# Side-chain replacements in a minibinder against an oxygenase ferredoxin

The target is the ferredoxin subunit of a non-heme iron oxygenase from Pseudomonadota.

Target sequence: MSAWTDIGAAADLADSARLLAEIDGYYLQCVQVGGDLYAFEDRCTHDDAPLDDAEIEGREIICPRHGSRFCLRTGAALTPPAYEPLRIFEVRQHGDRIEVRAP

Starting binder, 72 residues: SHLERIFAKLKEFGFPLNEEGMLEYARREGDEEKFFEQIRIMIEETPKLSEEEREELLRFLEEVVEEWRAQQ

Predicted structure:
């Protein structure tokens, strides 16, 4: 699958807001940090906990359940108990919209 | 280091870890005891270990943690 999917307005990422979407059976979230867009599956790889309210610190997201920390750029698990990376989606701004695509 | 010994053992059991990133984070955070507890949770909850493998890894972890504590 390679089609871009519109998931919301770029303006809706202001002030640390997040966009949530479903694409091809994956629930994902999109955030903007320092002008960079990140889109990833909204699921901690340790226990499938949702990450939609997880703290973002710098370019890292922290699962609230057991503190698994992931790099937003690569998906890499930076702390246990997770050890598998988050699924990363392609993301772009197209005009005033945010679009994502499954890798 | 004690963390490096633990990561080496986990690798022997086939865990695909981001060792470089996890070591870098552990050094940045400076709270090794919290990191050991998070590893214990991982070993206890992963579906990829038999009960015998889980017991072996937990015993190894406790030995390394006890050694670490003795040096604090």
């Amino acid at each position: 699958m390679s089609a871009w999917t519109d998931i919301g307005a770029a303006a809706d990422l202001a002030d640390s807001a997040r966009l949530l979407a479903e694409i091809d059976g994956y629930y994902l979230q999109c955030v903007q940090v320092g002008g960079d867009l990140y889109a990833f599956e909204d699921r901690c790889t340790h226990d499938d906990a949702p990450l939609d309210d997880a703290e973002i610190e710098g370019r890292e997201i922290i699962c609230p359940r057991h503190g698994s920390r992931f790099c937003l750029r690569t998906g890499a698990a930076l702390t246990p108990p997770a050890y598998e990376p988050l699924r990363i989606f392609e993301v772009r701004q197209h005009g005033d919209r945010i679009e994502v695509r499954a890798p | 280091s004690h963390l490096e010994r633990i990561f080496a053992k986990l690798k022997e059991f086939g865990f695909p870890l981001n060792e470089e990133g996890m070591l870098e984070y552990a050094r940045r955070e400076g709270d090794e005891e919290k990191f050991f507890e998070q590893i214990r949770i991982m070993i206890e909850e992963t579906p990829k270990l038999s009960e015998e493998e889980r017991e072996e890894l937990l015993r190894f972890l406790e030995e390394v943690v006890e050694e670490w504590r003795a040096q604090q």

The site centres on a target loop running from Ala76 to Tyr83, which includes Pro80 and Pro81. The target also presents His46 and His66 on other loops, and Glu60 and Arg69 on strands. All structures and binding outcomes here come from computation, not experiment.

Each trial edits the parent, meaning the best design so far, and is compared with it.

## Trial 1: N18A and K34L

Q: Binder loop residue Asn18 hydrogen-bonds to the backbone of target Ala77, while Lys34, in binder helix 3, has no steady contact. Is the N18A/K34L variant worth synthesizing for tighter binding?

A: No, it is predicted to bind worse. Ala18 only grazes target Ala76 and Ala77, and binder Gln38 and Ile41 lose contact with target Gly67 and His66, respectively. Lost hydrogen bonding may contribute, but neither replacement is tested alone.

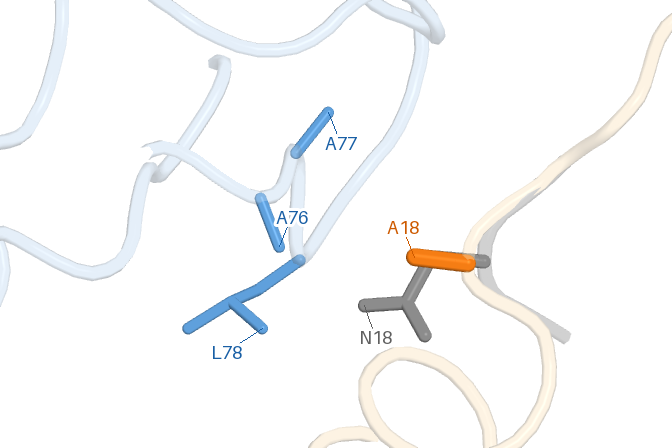
N18A beside target Ala76, Ala77 and Leu78, with the old side chain gray, the new one orange and target residues blue. Each close-up shows one of several predicted models, with close polar atoms joined by dashes; a bond that most other predictions lack is treated as absent in the text.

## Trial 2: N18A and Y25E

Q: Binder Asn18 bonds to target Ala77. Tyr25, in binder helix 2, hydrogen-bonds to target Arg69 and rests against it and Thr79. Does N18A with Y25E compromise binding?

A: It doesn't; predicted binding strengthens, and both replacements enter the parent. Ala18 gives up the backbone bond, but binder Glu25 and Glu29 both form salt bridges with target Arg69. Glu25 also lies against target Leu78 and Thr79. Charge pairing plausibly outweighs repulsion from nearby target Glu60, though Y25E is not isolated.

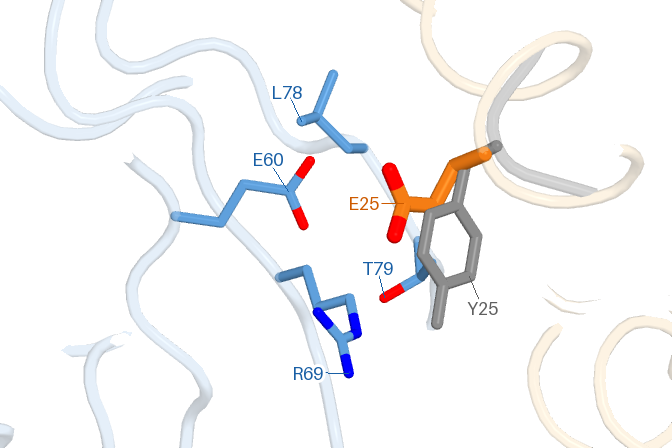
Y25E with target Glu60, Arg69, Leu78 and Thr79.

## Trial 3: M22L and F35H

Q: Met22, in binder helix 2, touches target Ala77, Leu78 and Pro80. Phe35, in binder helix 3, touches target Thr79 and Pro80. Is M22L with F35H affinity-enhancing, affinity-reducing or affinity-neutral?

A: Strongly affinity-reducing, by prediction. No reliable bound arrangement emerges. Branching at one position or polarity at the other could spoil the fit around target Pro80.

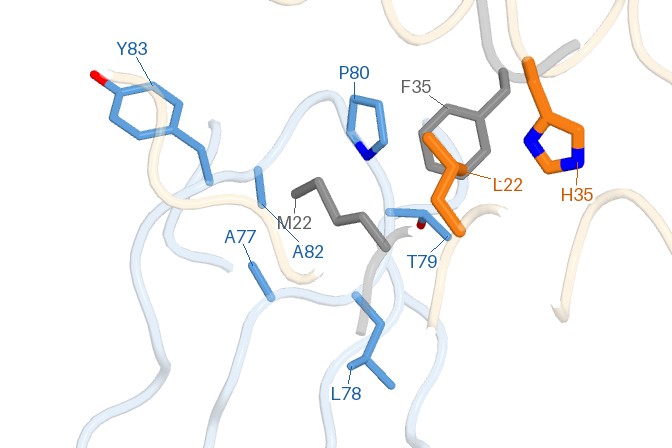
M22L and F35H with target Ala77 through Pro80.

## Trial 4: L17G and E25R

Q: Binder loop residue Leu17 leans on target Tyr83, and binder Glu25 pairs with target Arg69. Is L17G with E25R deleterious to binding?

A: Yes, it is predicted to be highly deleterious. The binder cannot be placed with confidence. Glycine removes a hydrophobic side chain and arginine brings like charge toward target Arg69, so either could be responsible.

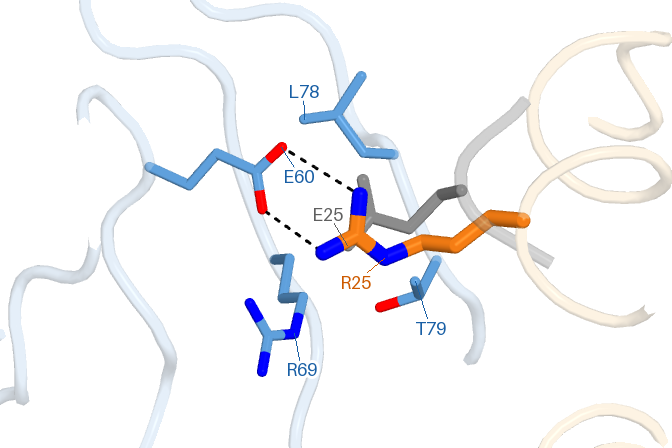
E25R with target Glu60, Arg69, Leu78 and Thr79.

## Trial 5: L17R and F35V

Q: Binder Leu17 contacts target Tyr83, and binder Phe35 covers target Thr79 and Pro80. What is the call on L17R with F35V: keep, cut or indifferent?

A: Cut; computed binding worsens sharply. The binding geometry becomes uncertain, perhaps because one hydrophobic contact residue turns charged while another shrinks.

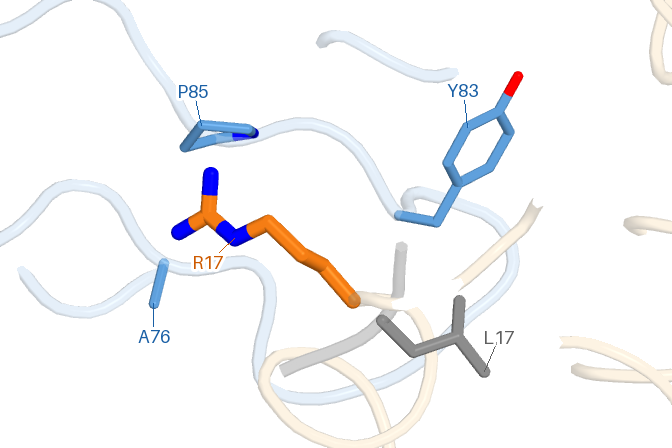
L17R laid onto the parent's pose, near target Ala76, Tyr83 and Pro85.

## Trial 6: Q38H and W68Y

Q: Gln38, in binder helix 3, hydrogen-bonds to the backbones of target His66 and Pro80. Trp68, in binder helix 4, makes no lasting target contact. Is Q38H/W68Y worth making for tighter binding?

A: No, it is expected to bind far worse. His38 keeps the bond to target Pro80 and touches Pro80 and Pro81, but loses the His66 bond. That loss may matter, although binder Tyr68, still off the interface, could affect the fold.

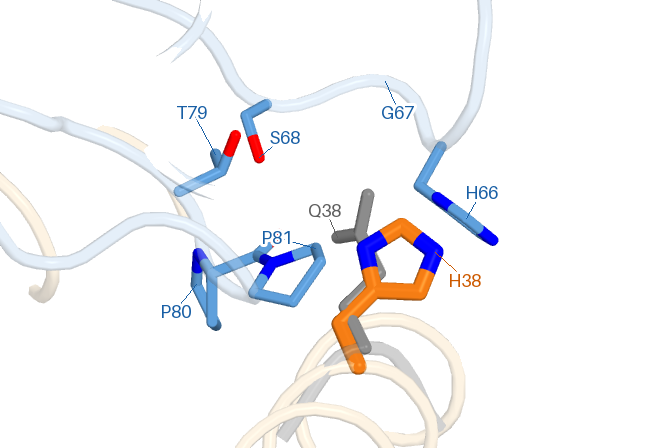
Q38H with target His66, Gly67, Pro80 and Pro81.

## Trial 7: L17I and M22W

Q: Binder Leu17 meets target Tyr83, and binder Met22 meets target Ala77, Leu78 and Pro80. Does L17I with M22W compromise binding?

A: Yes, modelled binding is severely compromised. Ile17 loses steady contact. Trp22 bonds to the backbone of target Ala77 and spreads over Leu78, Thr79, Pro80 and Tyr83, while binder Thr46 bonds to target Tyr83. These added contacts leave the drop unexplained; a poorer fit at either position is possible.

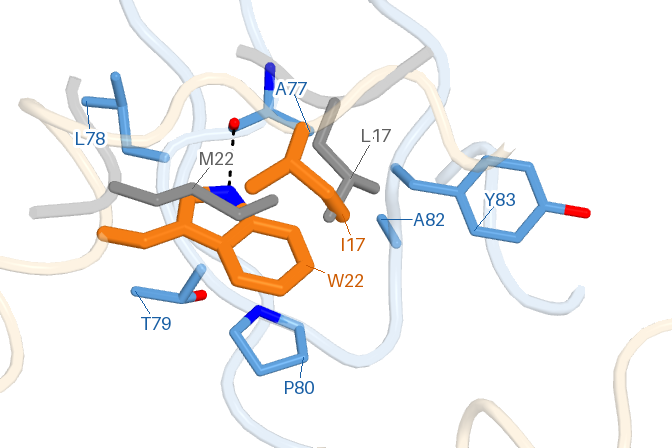
M22W and L17I with target Ala77 through Pro80, Ala82 and Tyr83.

## Trial 8: E29K

Q: Glu29, in binder helix 2, forms a salt bridge with target Arg69. Does E29K enhance affinity, reduce it or leave it alone?

A: It greatly reduces predicted affinity. No dependable complex is found. The likely reason is that lysine turns an attraction to target Arg69 into repulsion.

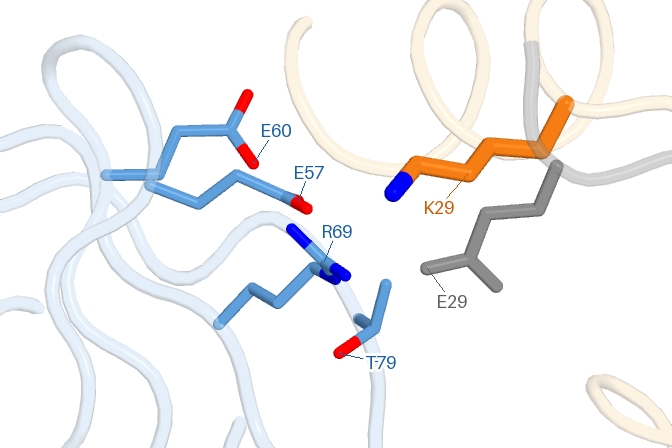
E29K with target Glu57, Glu60, Arg69 and Thr79.

## Trial 9: I39L

Q: Ile39, in binder helix 3, sits against target Pro80. Is I39L deleterious to binding?

A: Yes, strongly so in the prediction. Leu39 still touches target Pro80, and binder Thr46 and Lys48 gain contacts with target Tyr83. The contacts do not explain the loss, though moving the side chain's branch point may disturb close packing.

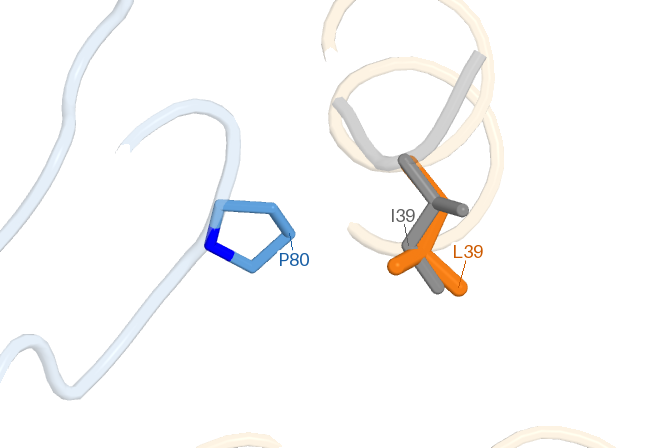
I39L beside target Pro80.

## Trial 10: I39V

Q: I39V shortens the same binder isoleucine, which contacts target Pro80, by one carbon. Keep, cut or indifferent?

A: Cut; predicted binding worsens, though less than with leucine. Val39 still reaches target Pro80 and binder Thr46 bonds to target Tyr83, but binder Phe35 leaves target Thr79. The two trials suggest that both the branching and the volume of isoleucine matter.

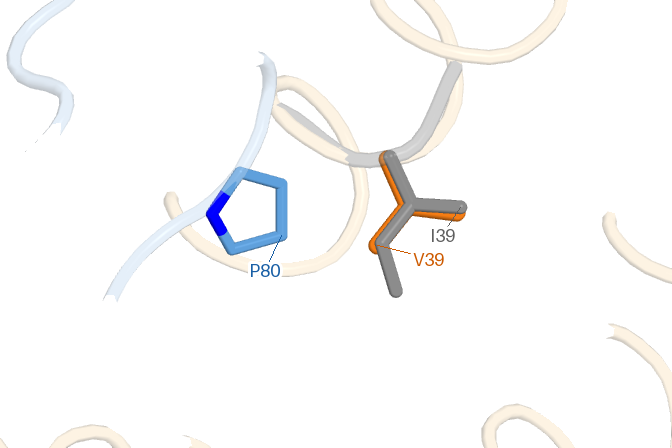
I39V beside target Pro80.

## Trial 11: E45T

Q: Glu45, in binder helix 3, hydrogen-bonds to target His46. Is E45T worth synthesizing if the goal is tighter binding?

A: No, it is predicted to bind much more weakly. Thr45 keeps a bond to target His46, and binder Lys48 gains contacts with target Tyr83 and Glu84, so the contacts offer no clear cause. A carboxylate may suit the histidine better, and threonine is generally less favorable in helices.

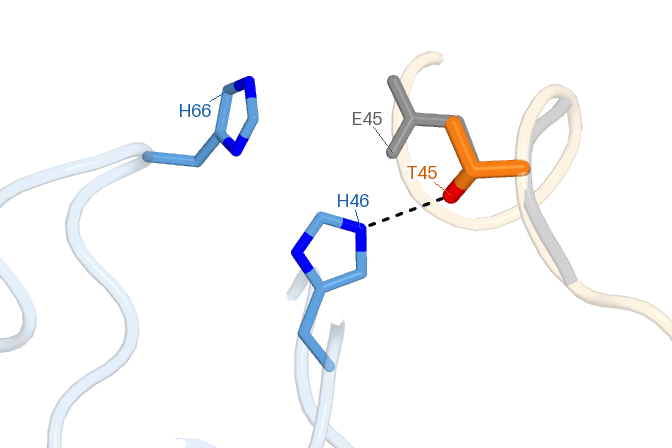
E45T with target His46 and His66.

## Trial 12: Q38V

Q: Binder Gln38 rests on target Pro80 and bonds to the target backbone there and at His66. Does Q38V compromise binding?

A: Yes, computed binding is badly compromised. The variant has no trustworthy placement. Valine's short, nonpolar side chain can make neither hydrogen bond, which suggests that glutamine's reach and amide group anchor this helix.

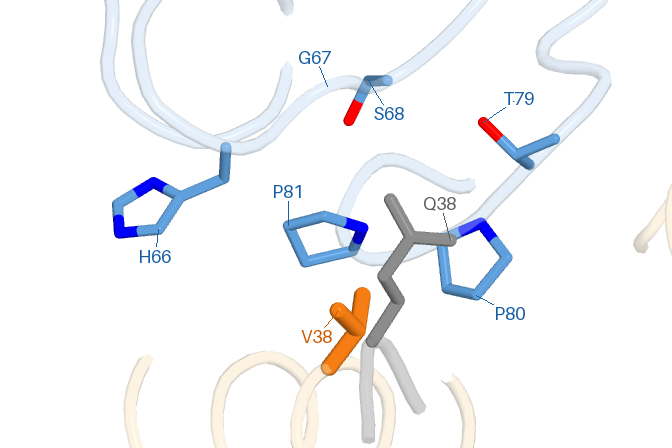
Q38V with target His66, Gly67, Pro80 and Pro81.

## Trial 13: P16E

Q: Binder loop residue Pro16 lies against target Tyr83. Is P16E affinity-enhancing, affinity-reducing or affinity-neutral?

A: Affinity-enhancing, by prediction, so it joins the parent. Glu16 only brushes target Tyr83, while binder Thr46 gains a hydrogen bond to that tyrosine. The same bond appears in several weaker variants, so it is unlikely to be the whole explanation. Removing proline may let the loop settle more comfortably.

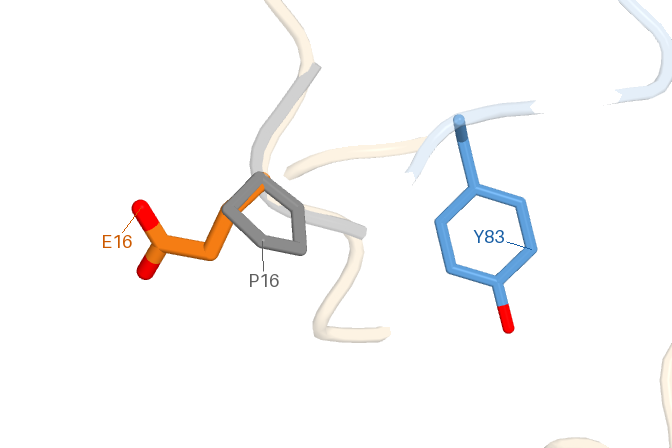
P16E beside target Tyr83.

## Trial 14: M42W

Q: Met42, in binder helix 3, nestles against target Pro80, Pro81 and Tyr83. Is M42W deleterious to binding?

A: Yes, the predicted harm is large. No convincing docked structure results. A bulky, rigid indole probably cannot fit where flexible methionine does.

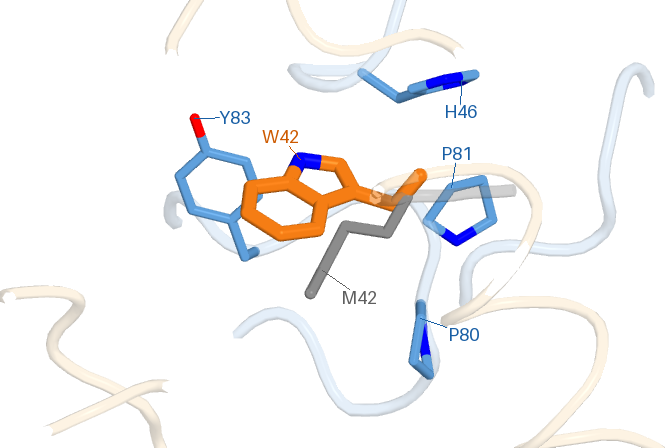
M42W laid onto the parent's pose, with target His46, Pro80, Pro81 and Tyr83.

## Trial 15: A18G and E25F

Q: Binder Ala18 skims target Ala76 and Ala77. Binder Glu25 pairs with target Arg69 and touches Leu78 and Thr79. What is the call on A18G with E25F: keep, cut or indifferent?

A: Cut; modelled binding falls steeply. Phe25 keeps the packing but cannot form a salt bridge. Binder Glu29 also loses its bridge to target Arg69, and binder Thr46 its bond to target Tyr83, although binder Met22 gains target Thr79. Lost charge pairing is a plausible cause, but glycine may also loosen the loop.

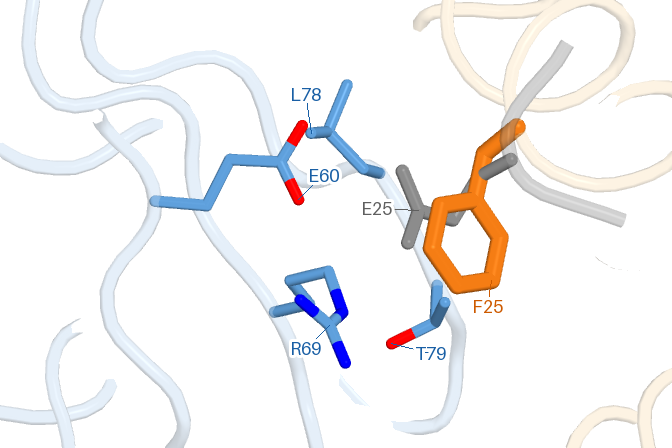
E25F with target Glu60, Arg69, Leu78 and Thr79.

## Trial 16: L17M

Q: Binder Leu17 presses against target Tyr83. Is L17M worth synthesizing for tighter binding?

A: Probably not; predicted binding looks about the same, and the parent keeps leucine. Met17 preserves the contact, suggesting that another flexible hydrophobic side chain can serve. Elsewhere, binder Met22 gains target Thr79, while binder Met42 and Thr46 lose contacts with target Pro80 and Tyr83, respectively.

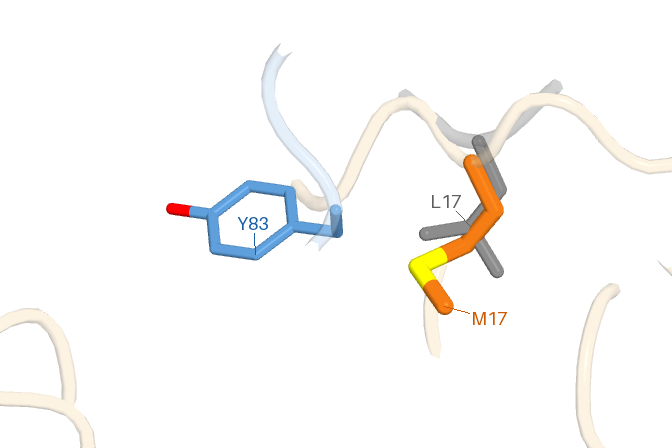
L17M beside target Tyr83.

## Trial 17: M22Q

Q: Binder Met22 lies across target Ala77, Leu78 and Pro80. Does M22Q compromise binding?

A: Yes, binding is expected to suffer greatly. The complex can no longer be modelled confidently. Glutamine is similar to methionine in length, so its polar amide is the likely mismatch with this nonpolar patch.

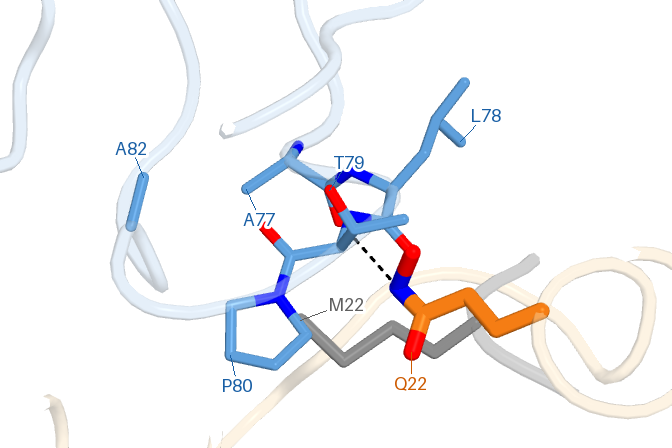
M22Q with target Ala77 through Pro80 and Ala82.

## Trial 18: E29L

Q: Binder Glu29 is salt-bridged to target Arg69. Does E29L enhance affinity, reduce it or leave it alone?

A: It enhances predicted affinity and is carried forward. Leu29 rests against target Arg69, and binder Arg28 gains a salt bridge with target Glu57. With binder Glu25 already pairing with target Arg69, nonpolar packing may be more useful here than a second negative charge.

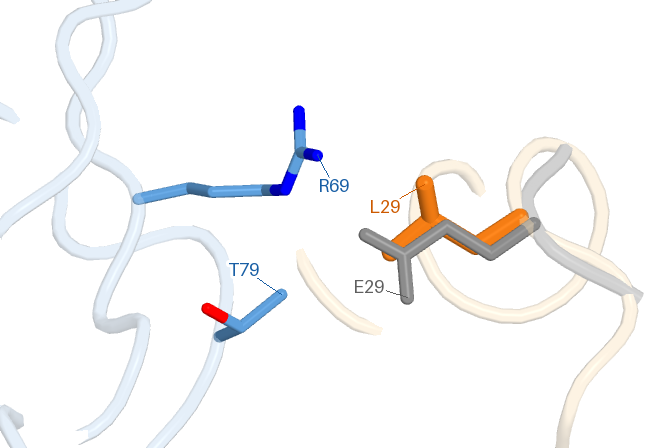
E29L with target Arg69 and Thr79.

## The resulting design

The best design overall carries P16E, N18A, Y25E and E29L. It is predicted to bind far better than the starting binder, and its interface is modelled with confidence.

Final sequence: SHLERIFAKLKEFGFELAEEGMLEEARRLGDEEKFFEQIRIMIEETPKLSEEEREELLRFLEEVVEEWRAQQ

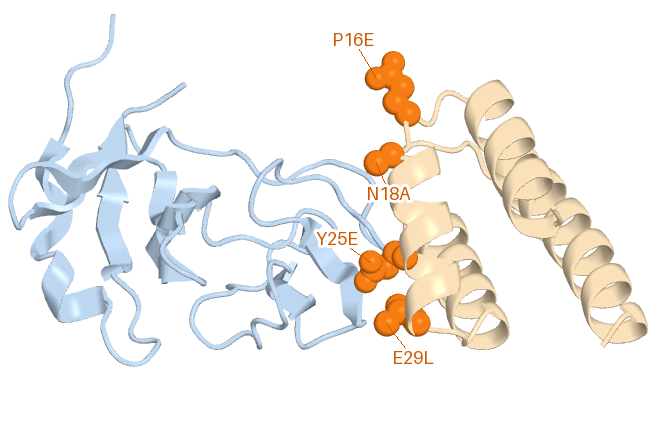
The whole final complex, with the target pale blue, the binder pale orange and side chains that differ from the start as orange spheres.

## What this target wants from a binder

The predictions favor a closely fitted hydrophobic surface around target Pro80, built from binder Met22, Phe35, Ile39 and Met42. Single replacements argue against polarity at 22, altered branching or reduced size at 39, and great bulk at 42. Support for Phe35 comes only from paired replacements. Target Tyr83 is flanked by binder Phe15 and Leu17, with methionine tolerated at 17 and glutamate preferred over proline at 16.

Polar contacts are best served by long side chains: binder Gln38 for the target backbone at His66 and Pro80, and binder Glu45 for target His46. Short, branched replacements fare poorly at both.

Around target Arg69, the favored arrangement is binder Glu25 for charge pairing and Leu29 for packing, with binder Arg28 reaching target Glu57 and Glu60. The predictions advise against positive charge at 29 and, less certainly, at 25. They also warn against choosing a replacement just because it adds contacts, since several variants do so while losing computed affinity.